# Nanobody variants against a Phaeobacter DUF1330 protein

Our target is a DUF1330 domain-containing protein from Phaeobacter.

Target sequence: MVYAYVNLPITNPDSFAAYREKAGAALAKHGVRVVTSSPQQRVIEGSRDETGVGVILEFDSTEAALGWINDEELKEVHGLRQAAGNGAITLLG

Starting nanobody, numbered sequentially along the chain: QLQLVESGGGLVQAGGSMRLSCAASRNIADDQMGWHRQAPGKQRELVAKILGDNITYADSVKGRFTISRDNTKNTVYLQMNSLKVEDTAVYYCAAFSFSDFEKYWGQGTQVTVSS

This is the structural model for those sequences.
Amino acid sequence: MVYAYVNLPITNPDSFAAYREKAGAALAKHGVRVVTSSPQQRVIEGSRDETGVGVILEFDSTEAALGWINDEELKEVHGLRQAAGNGAITLLG
Amino acid sequence: QLQLVESGGGLVQAGGSMRLSCAASRNIADDQMGWHRQAPGKQRELVAKILGDNITYADSVKGRFTISRDNTKNTVYLQMNSLKVEDTAVYYCAAFSFSDFEKYWGQGTQVTVSS
């Protein structure tokens, strides 16, 4: 199993709302699971310029994670997430 | 908001079977649902989870437990077969809701496996 950290500061709430309607099905297509989340993260040491929604994702493998992010059928869903804010997804593993 | 209510727990003899149910207060077809358990003196641990067709089991229960759901009844099940004394725990239904990105827990149901 491998994990990813999603940091998503929300600057476009409409795009985020549209993303939320499709996120579950997109994750399910690739066996991606949610470990935990926060709608509003808190920094407890150091500093960050942007915070917001935080999610820990679980994948069966690195190949599954890359399959999910690179799936051409999910371009719209990934586009909605990317348009929701200046975020990042970091694969830990 | 999502409320989860477990039922079906109780006392069962080792080698026996039991089915737990978790009734949800709304449609759960698009949510991640699961079961966790906490034995006395131990940390709460994942037992099983389901999102769409994707199911994950803890190694300790593979082949003996089956998670399923009936979306027309907004209900998640845990079928537990070949029960062992080590399966004795409080079992919790859990959900991750994509509509609000929040996690929800039931109150728990006790399962006691006697030798």

Every structure and outcome we discuss is a model's prediction, untested at the bench.

## 1. F98W

We begin in CDR3 with F98W. In the parent, our best design so far, F98 rests against the target's helical A23, G24 and L27 and its strand residue V34.

The swap is predicted to weaken binding. The model cannot place this variant reliably, perhaps because tryptophan is too bulky to fit between helix and strand.

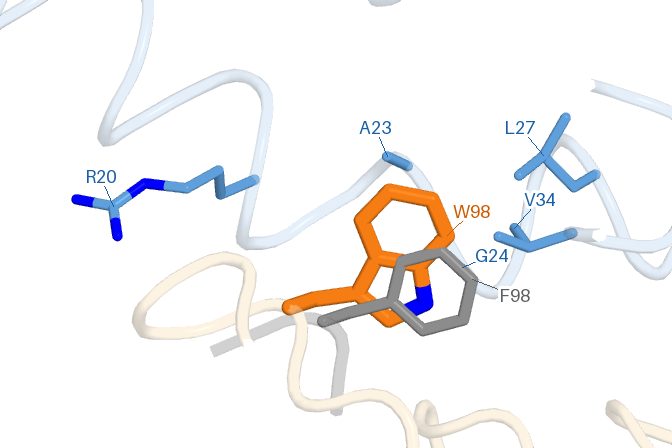
F98W, with the old side chain gray, the new one orange, and target residues including A23, G24, L27 and V34 blue. Each close-up shows one of several predicted models, with close polar atoms joined by dashes; the text counts only contacts that most of the models share.

## 2. Q32Y

Over in CDR1, Q32 hydrogen-bonds to the backbone of target V34. Suppose we make it tyrosine.

This variant is inferior by the score, and its binding mode is uncertain. Glutamine's flexible amide can probably reach the strand in a way that tyrosine's hydroxyl, held on a rigid ring, cannot.

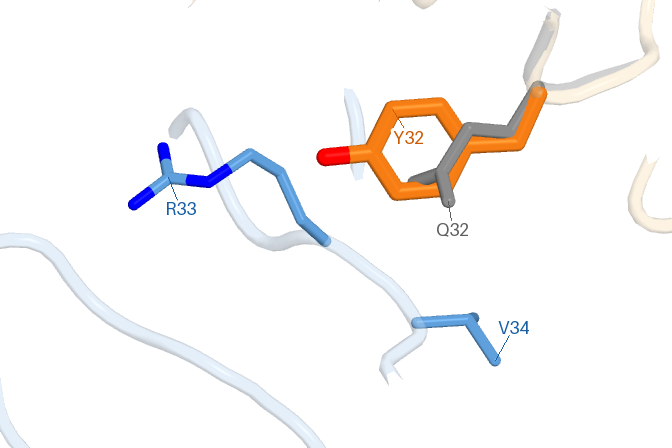
Q32Y laid onto the parent's pose, beside target R33 and V34.

## 3. L51F

Now to CDR2, where L51 touches A28 on the target helix. L51F offers a larger, aromatic side chain.

The swap is predicted to be harmless but brings no gain, so we keep leucine. The ring reaches target G24, L27 and V32 as well as A28. Notice that touching more of the target need not improve a design.

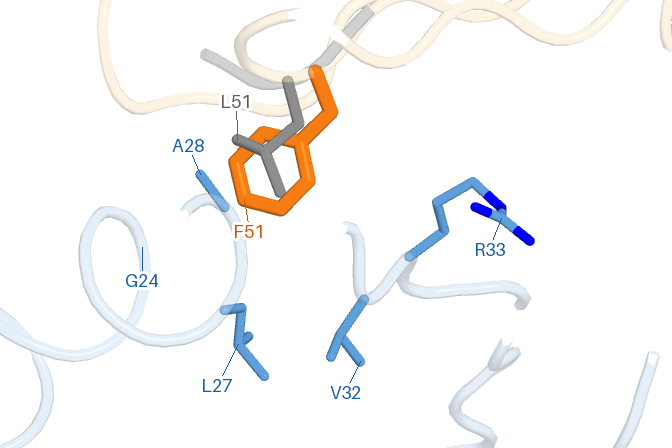
L51F with target G24, L27, A28 and V32.

## 4. F101H

In CDR3, F101 sits among the target's helical F16 and R20 and strand residues V53 and V55, while its backbone hydrogen-bonds to target S37. We swap in histidine.

The variant is predicted to bind worse, and no dependable pose emerges. Histidine keeps a ring, but a smaller, more polar one that likely suits this mostly hydrophobic pocket poorly.

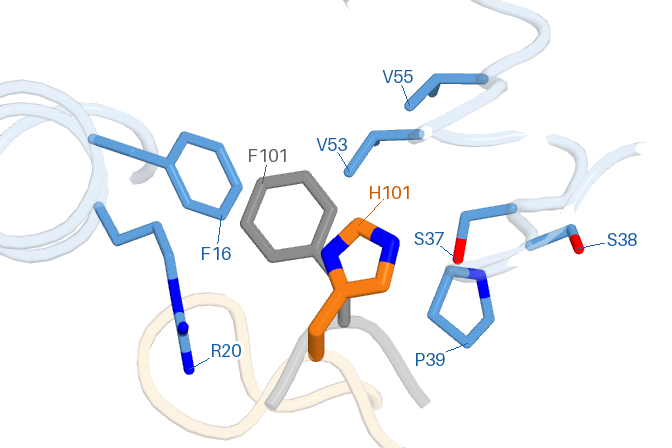
F101H among target F16, R20, S37, V53 and V55.

## 5. F98Q

Back at F98, which lies against target A23, G24, L27 and V34, we try glutamine.

That is computed to be unfavorable. We have no trustworthy pose to inspect, but a polar amide is plausibly a poor substitute for a ring on such a nonpolar patch.

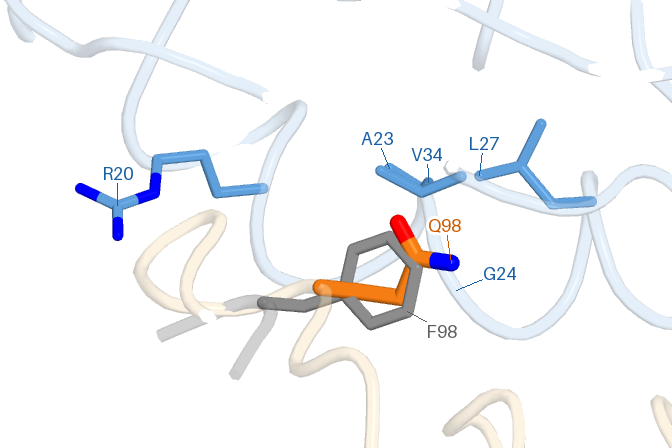
F98Q with target A23, G24, L27 and V34.

## 6. E102G

E102, in CDR3, leans on P39 in a target loop. What happens when E102G removes the side chain?

By the score, the variant is level with the parent, which stays. Glycine makes no lasting contact with the target, suggesting that glutamate's contact adds little overall.

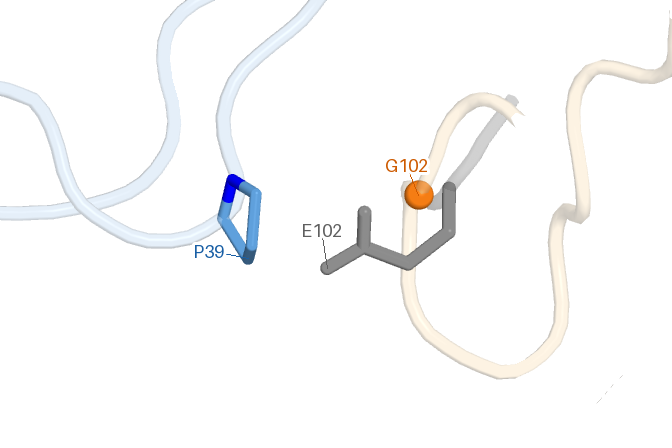
E102G beside target P39.

## 7. F98L

With F98L, we present an aliphatic side chain to target A23, G24, L27 and V34, the surface that the CDR3 ring covers.

The swap is predicted to be harmful, and the model cannot settle on a complex. So hydrophobicity alone seems insufficient. Taking tryptophan, glutamine and leucine together, we can infer that this site prefers phenylalanine's particular size and flat shape.

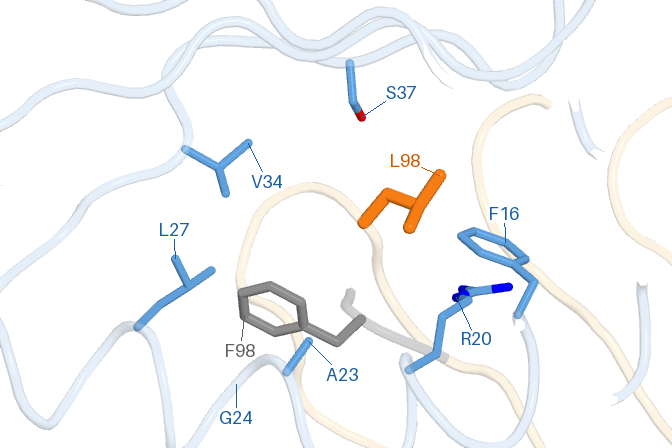
F98L near target A23, G24, L27 and V34.

## 8. F101Q

Next, glutamine replaces F101, the CDR3 ring surrounded by target F16, R20, V53 and V55.

We get a variant that is inferior by the score and has no reliable placement. As with histidine, the likely cost is putting a polar group where a nonpolar ring fills the pocket.

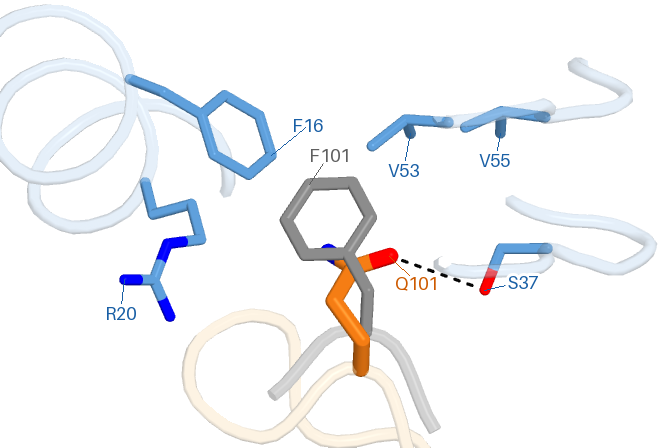
F101Q among target F16, R20, V53 and V55.

## 9. L51K

Let's return to CDR2 and L51, the neighbor of target A28. L51K introduces a positive charge.

Binding is predicted to weaken, and the pose becomes uncertain. Since leucine and phenylalanine both serve here, the position probably prefers a nonpolar group; partly burying a charge would be costly.

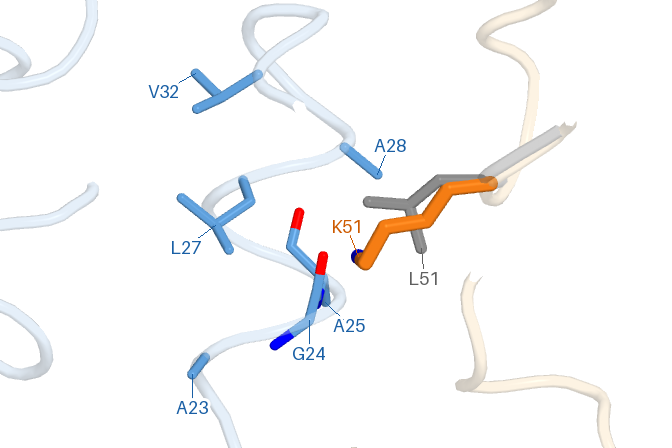
L51K laid onto the parent's pose, near target G24, L27, A28 and V32.

## 10. G52L

One step along CDR2, G52 only grazes target A28. We swap it for leucine.

This is computed to be favorable, and the variant becomes the parent. L52 nestles against A25 and A28 on the target helix, plausibly covering nonpolar surface that glycine leaves open. Elsewhere, binder T56 now packs against target R33, and binder K103 gains a hydrogen bond to the backbone of target V35, so the benefit may extend beyond the swapped residue.

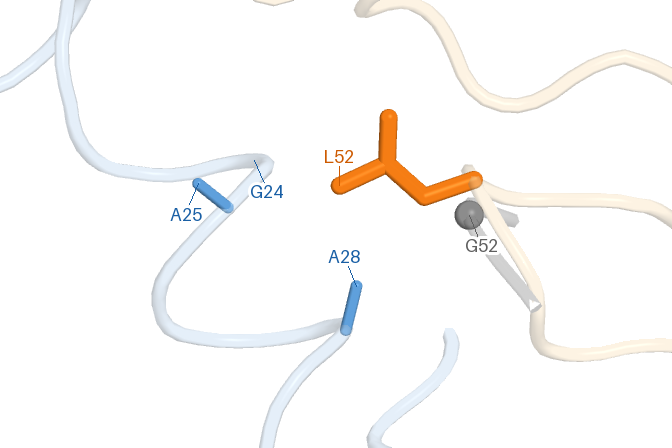
G52L with target G24, A25 and A28.

## 11. K103T

Consider that CDR3 lysine, K103, with its hydrogen bond to the backbone of target V35. We shorten it to threonine.

The variant is predicted to bind better, so we carry K103T forward. T103 merely brushes target S37, which hardly explains the gain. Meanwhile, binder K49 loses both its close approach to the like-charged target R33 and its salt bridge to target E58. Less repulsion may contribute, although an attraction disappears with it.

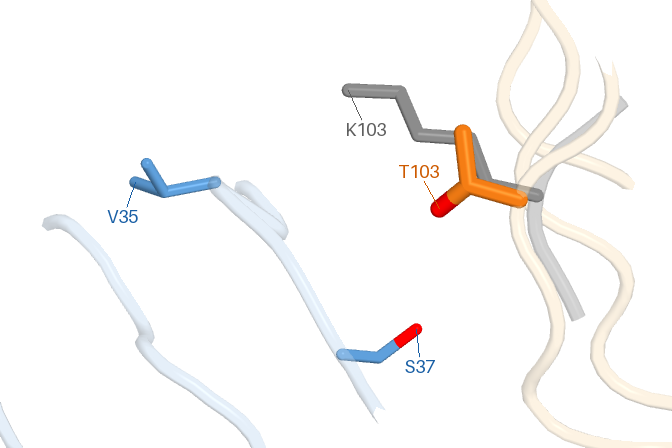
K103T beside target V35 and S37.

## 12. F96L

F96, also in CDR3, lies across the target's strand residues V34 and S37. Here we try leucine.

The swap is predicted to be very harmful, leaving no convincing pose. My reading is that the broad ring covers the strand in a way that a smaller, branched side chain cannot.

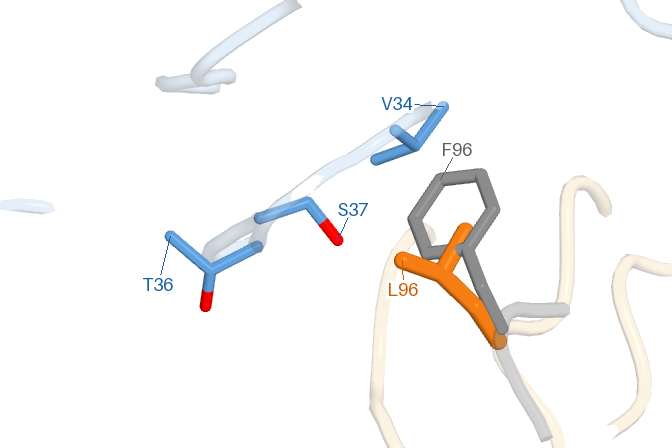
F96L with target V34, T36 and S37.

## 13. K49N

In the current parent, K49 of CDR2 hydrogen-bonds to the backbone of target V34. K49N makes it shorter and neutral.

The result is superior by the score and becomes our parent. N49 rests against target R33, while binder L51 picks up target L27 and binder T103 gains a hydrogen bond to target S37. A compact, uncharged residue probably sits more comfortably beside the arginine, letting both loops settle.

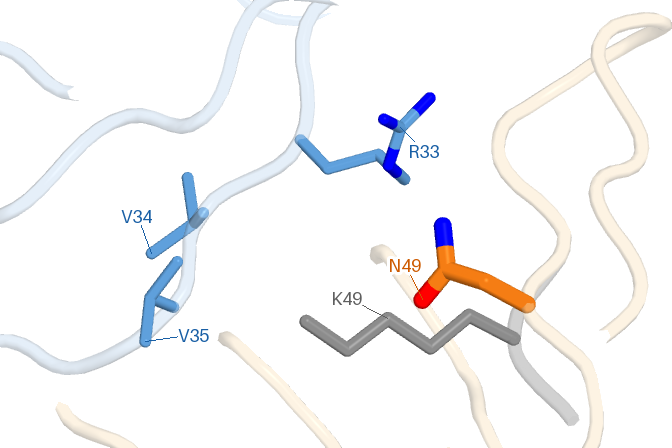
K49N with target R33, V34 and V35.

## 14. T103N

T103 in CDR3 now hydrogen-bonds to target S37 through both backbone and side chain. We exchange it for another polar residue, asparagine.

This is computed to be strongly unfavorable. N103 loses those bonds and only skims target R20. Binder F101 also loses its backbone bond to target S37 and its contact with target V55, and binder L51 leaves target L27. Threonine's short, hydroxyl-bearing side chain may align CDR3 with the strand better than either asparagine or lysine.

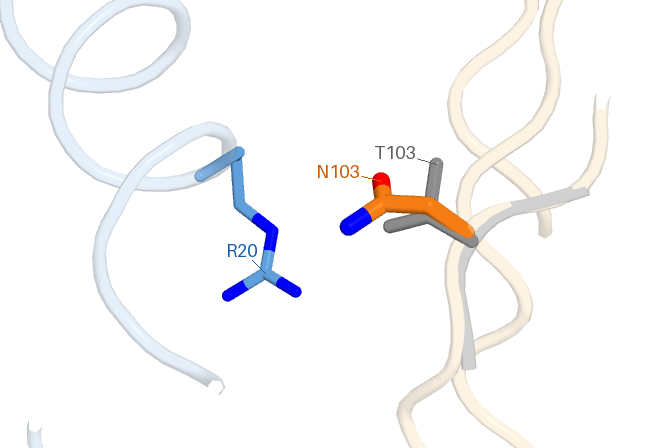
T103N near target R20, with the parent laid onto the new pose.

## 15. D100T

D100, in CDR3, has only a glancing contact with target P39. Suppose it becomes threonine.

The variant is predicted to bind far worse, with no well-defined complex. The contacts do not explain this. Aspartate might support the shape of the loop between F98 and F101, but that is conjecture.

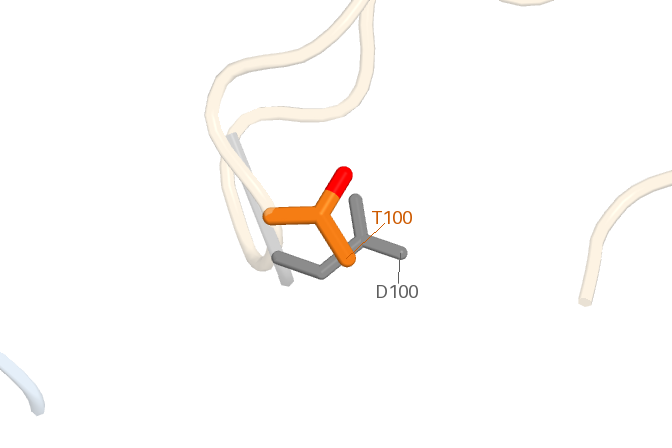
D100T laid onto the parent's pose, with no target residue close enough to draw.

## 16. E102D

We revisit E102 in CDR3, still leaning on target P39. E102D keeps the charge and shortens the side chain by a methylene.

The swap is predicted to strengthen binding, and we adopt it. D102 keeps the contact with P39, while neighboring binder T103 adds a hydrogen bond to the backbone of target S37. Glycine makes no difference in an earlier parent, so the gain may come from aspartate subtly positioning the loop, more than from simply losing bulk.

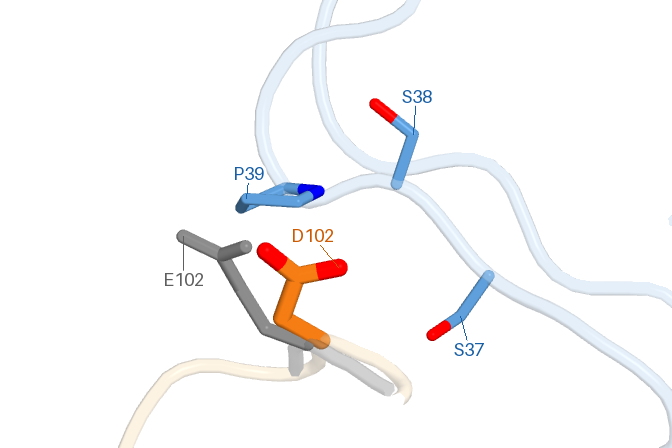
E102D with target S37, S38 and P39.

## 17. N49E

N49 in CDR2 rests against the positively charged target R33. N49E puts a negative charge at that position.

By the score, this variant is far inferior, so asparagine stays. The nanobody adopts a different pose, in which E49 forms a salt bridge with target R20 instead. The charge may favor a poorer overall arrangement. With asparagine ahead of both lysine and glutamate, a short, neutral side chain seems to suit this position.

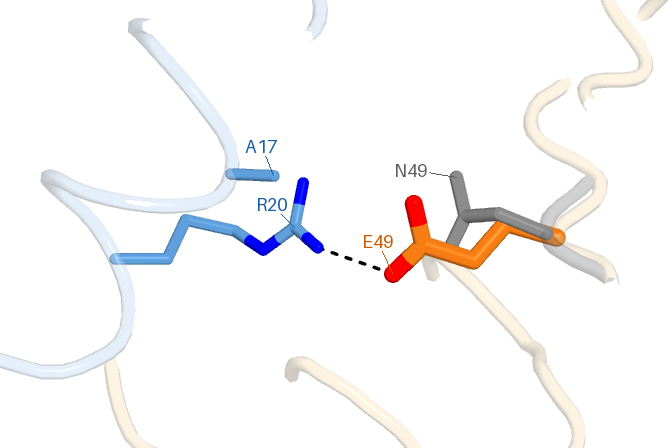
N49E near target A17 and R20, with the parent laid onto the new pose.

## What this target wants

Our best design is variant 16, carrying K49N, G52L, E102D and K103T. It is predicted to bind far better than the starting nanobody, and its interface is modelled with confidence.

Final sequence: QLQLVESGGGLVQAGGSMRLSCAASRNIADDQMGWHRQAPGKQRELVANILLDNITYADSVKGRFTISRDNTKNTVYLQMNSLKVEDTAVYYCAAFSFSDFDTYWGQGTQVTVSS

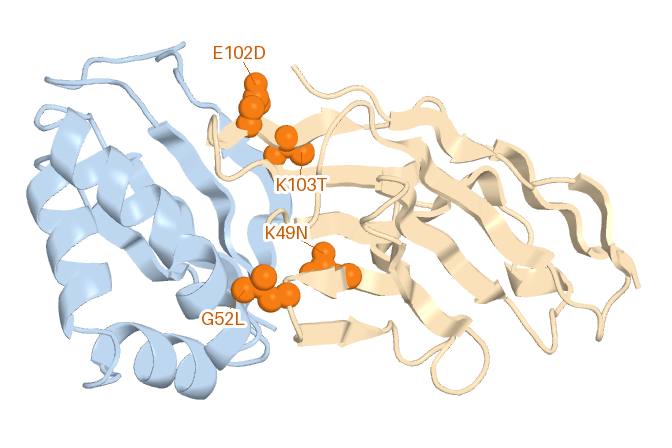
The final complex, with the target pale blue, the nanobody pale orange, and side chains that differ from the start as orange spheres.

So what should we take away? The predictions favor an interface built on the phenylalanines of CDR3: F96 over the target strand, F98 against the helix, and F101 among target F16, Y19, R20, V53 and V55. In CDR2, they favor nonpolar cover around target A28, with leucine or phenylalanine at 51 and leucine at 52.

Around that core, they favor well-placed polar groups on the binder: Q32 bonding to the backbone of target V34, a neutral N49 beside target R33, and T103 bonding to target S37. Aspartate is preferred at 102, against target P39, and at 100, despite little direct contact.

The swaps to avoid, on these predictions, are those that resize the CDR3 rings or make them polar, put a charge at 49 or 51, or place a larger residue at 32 or 103.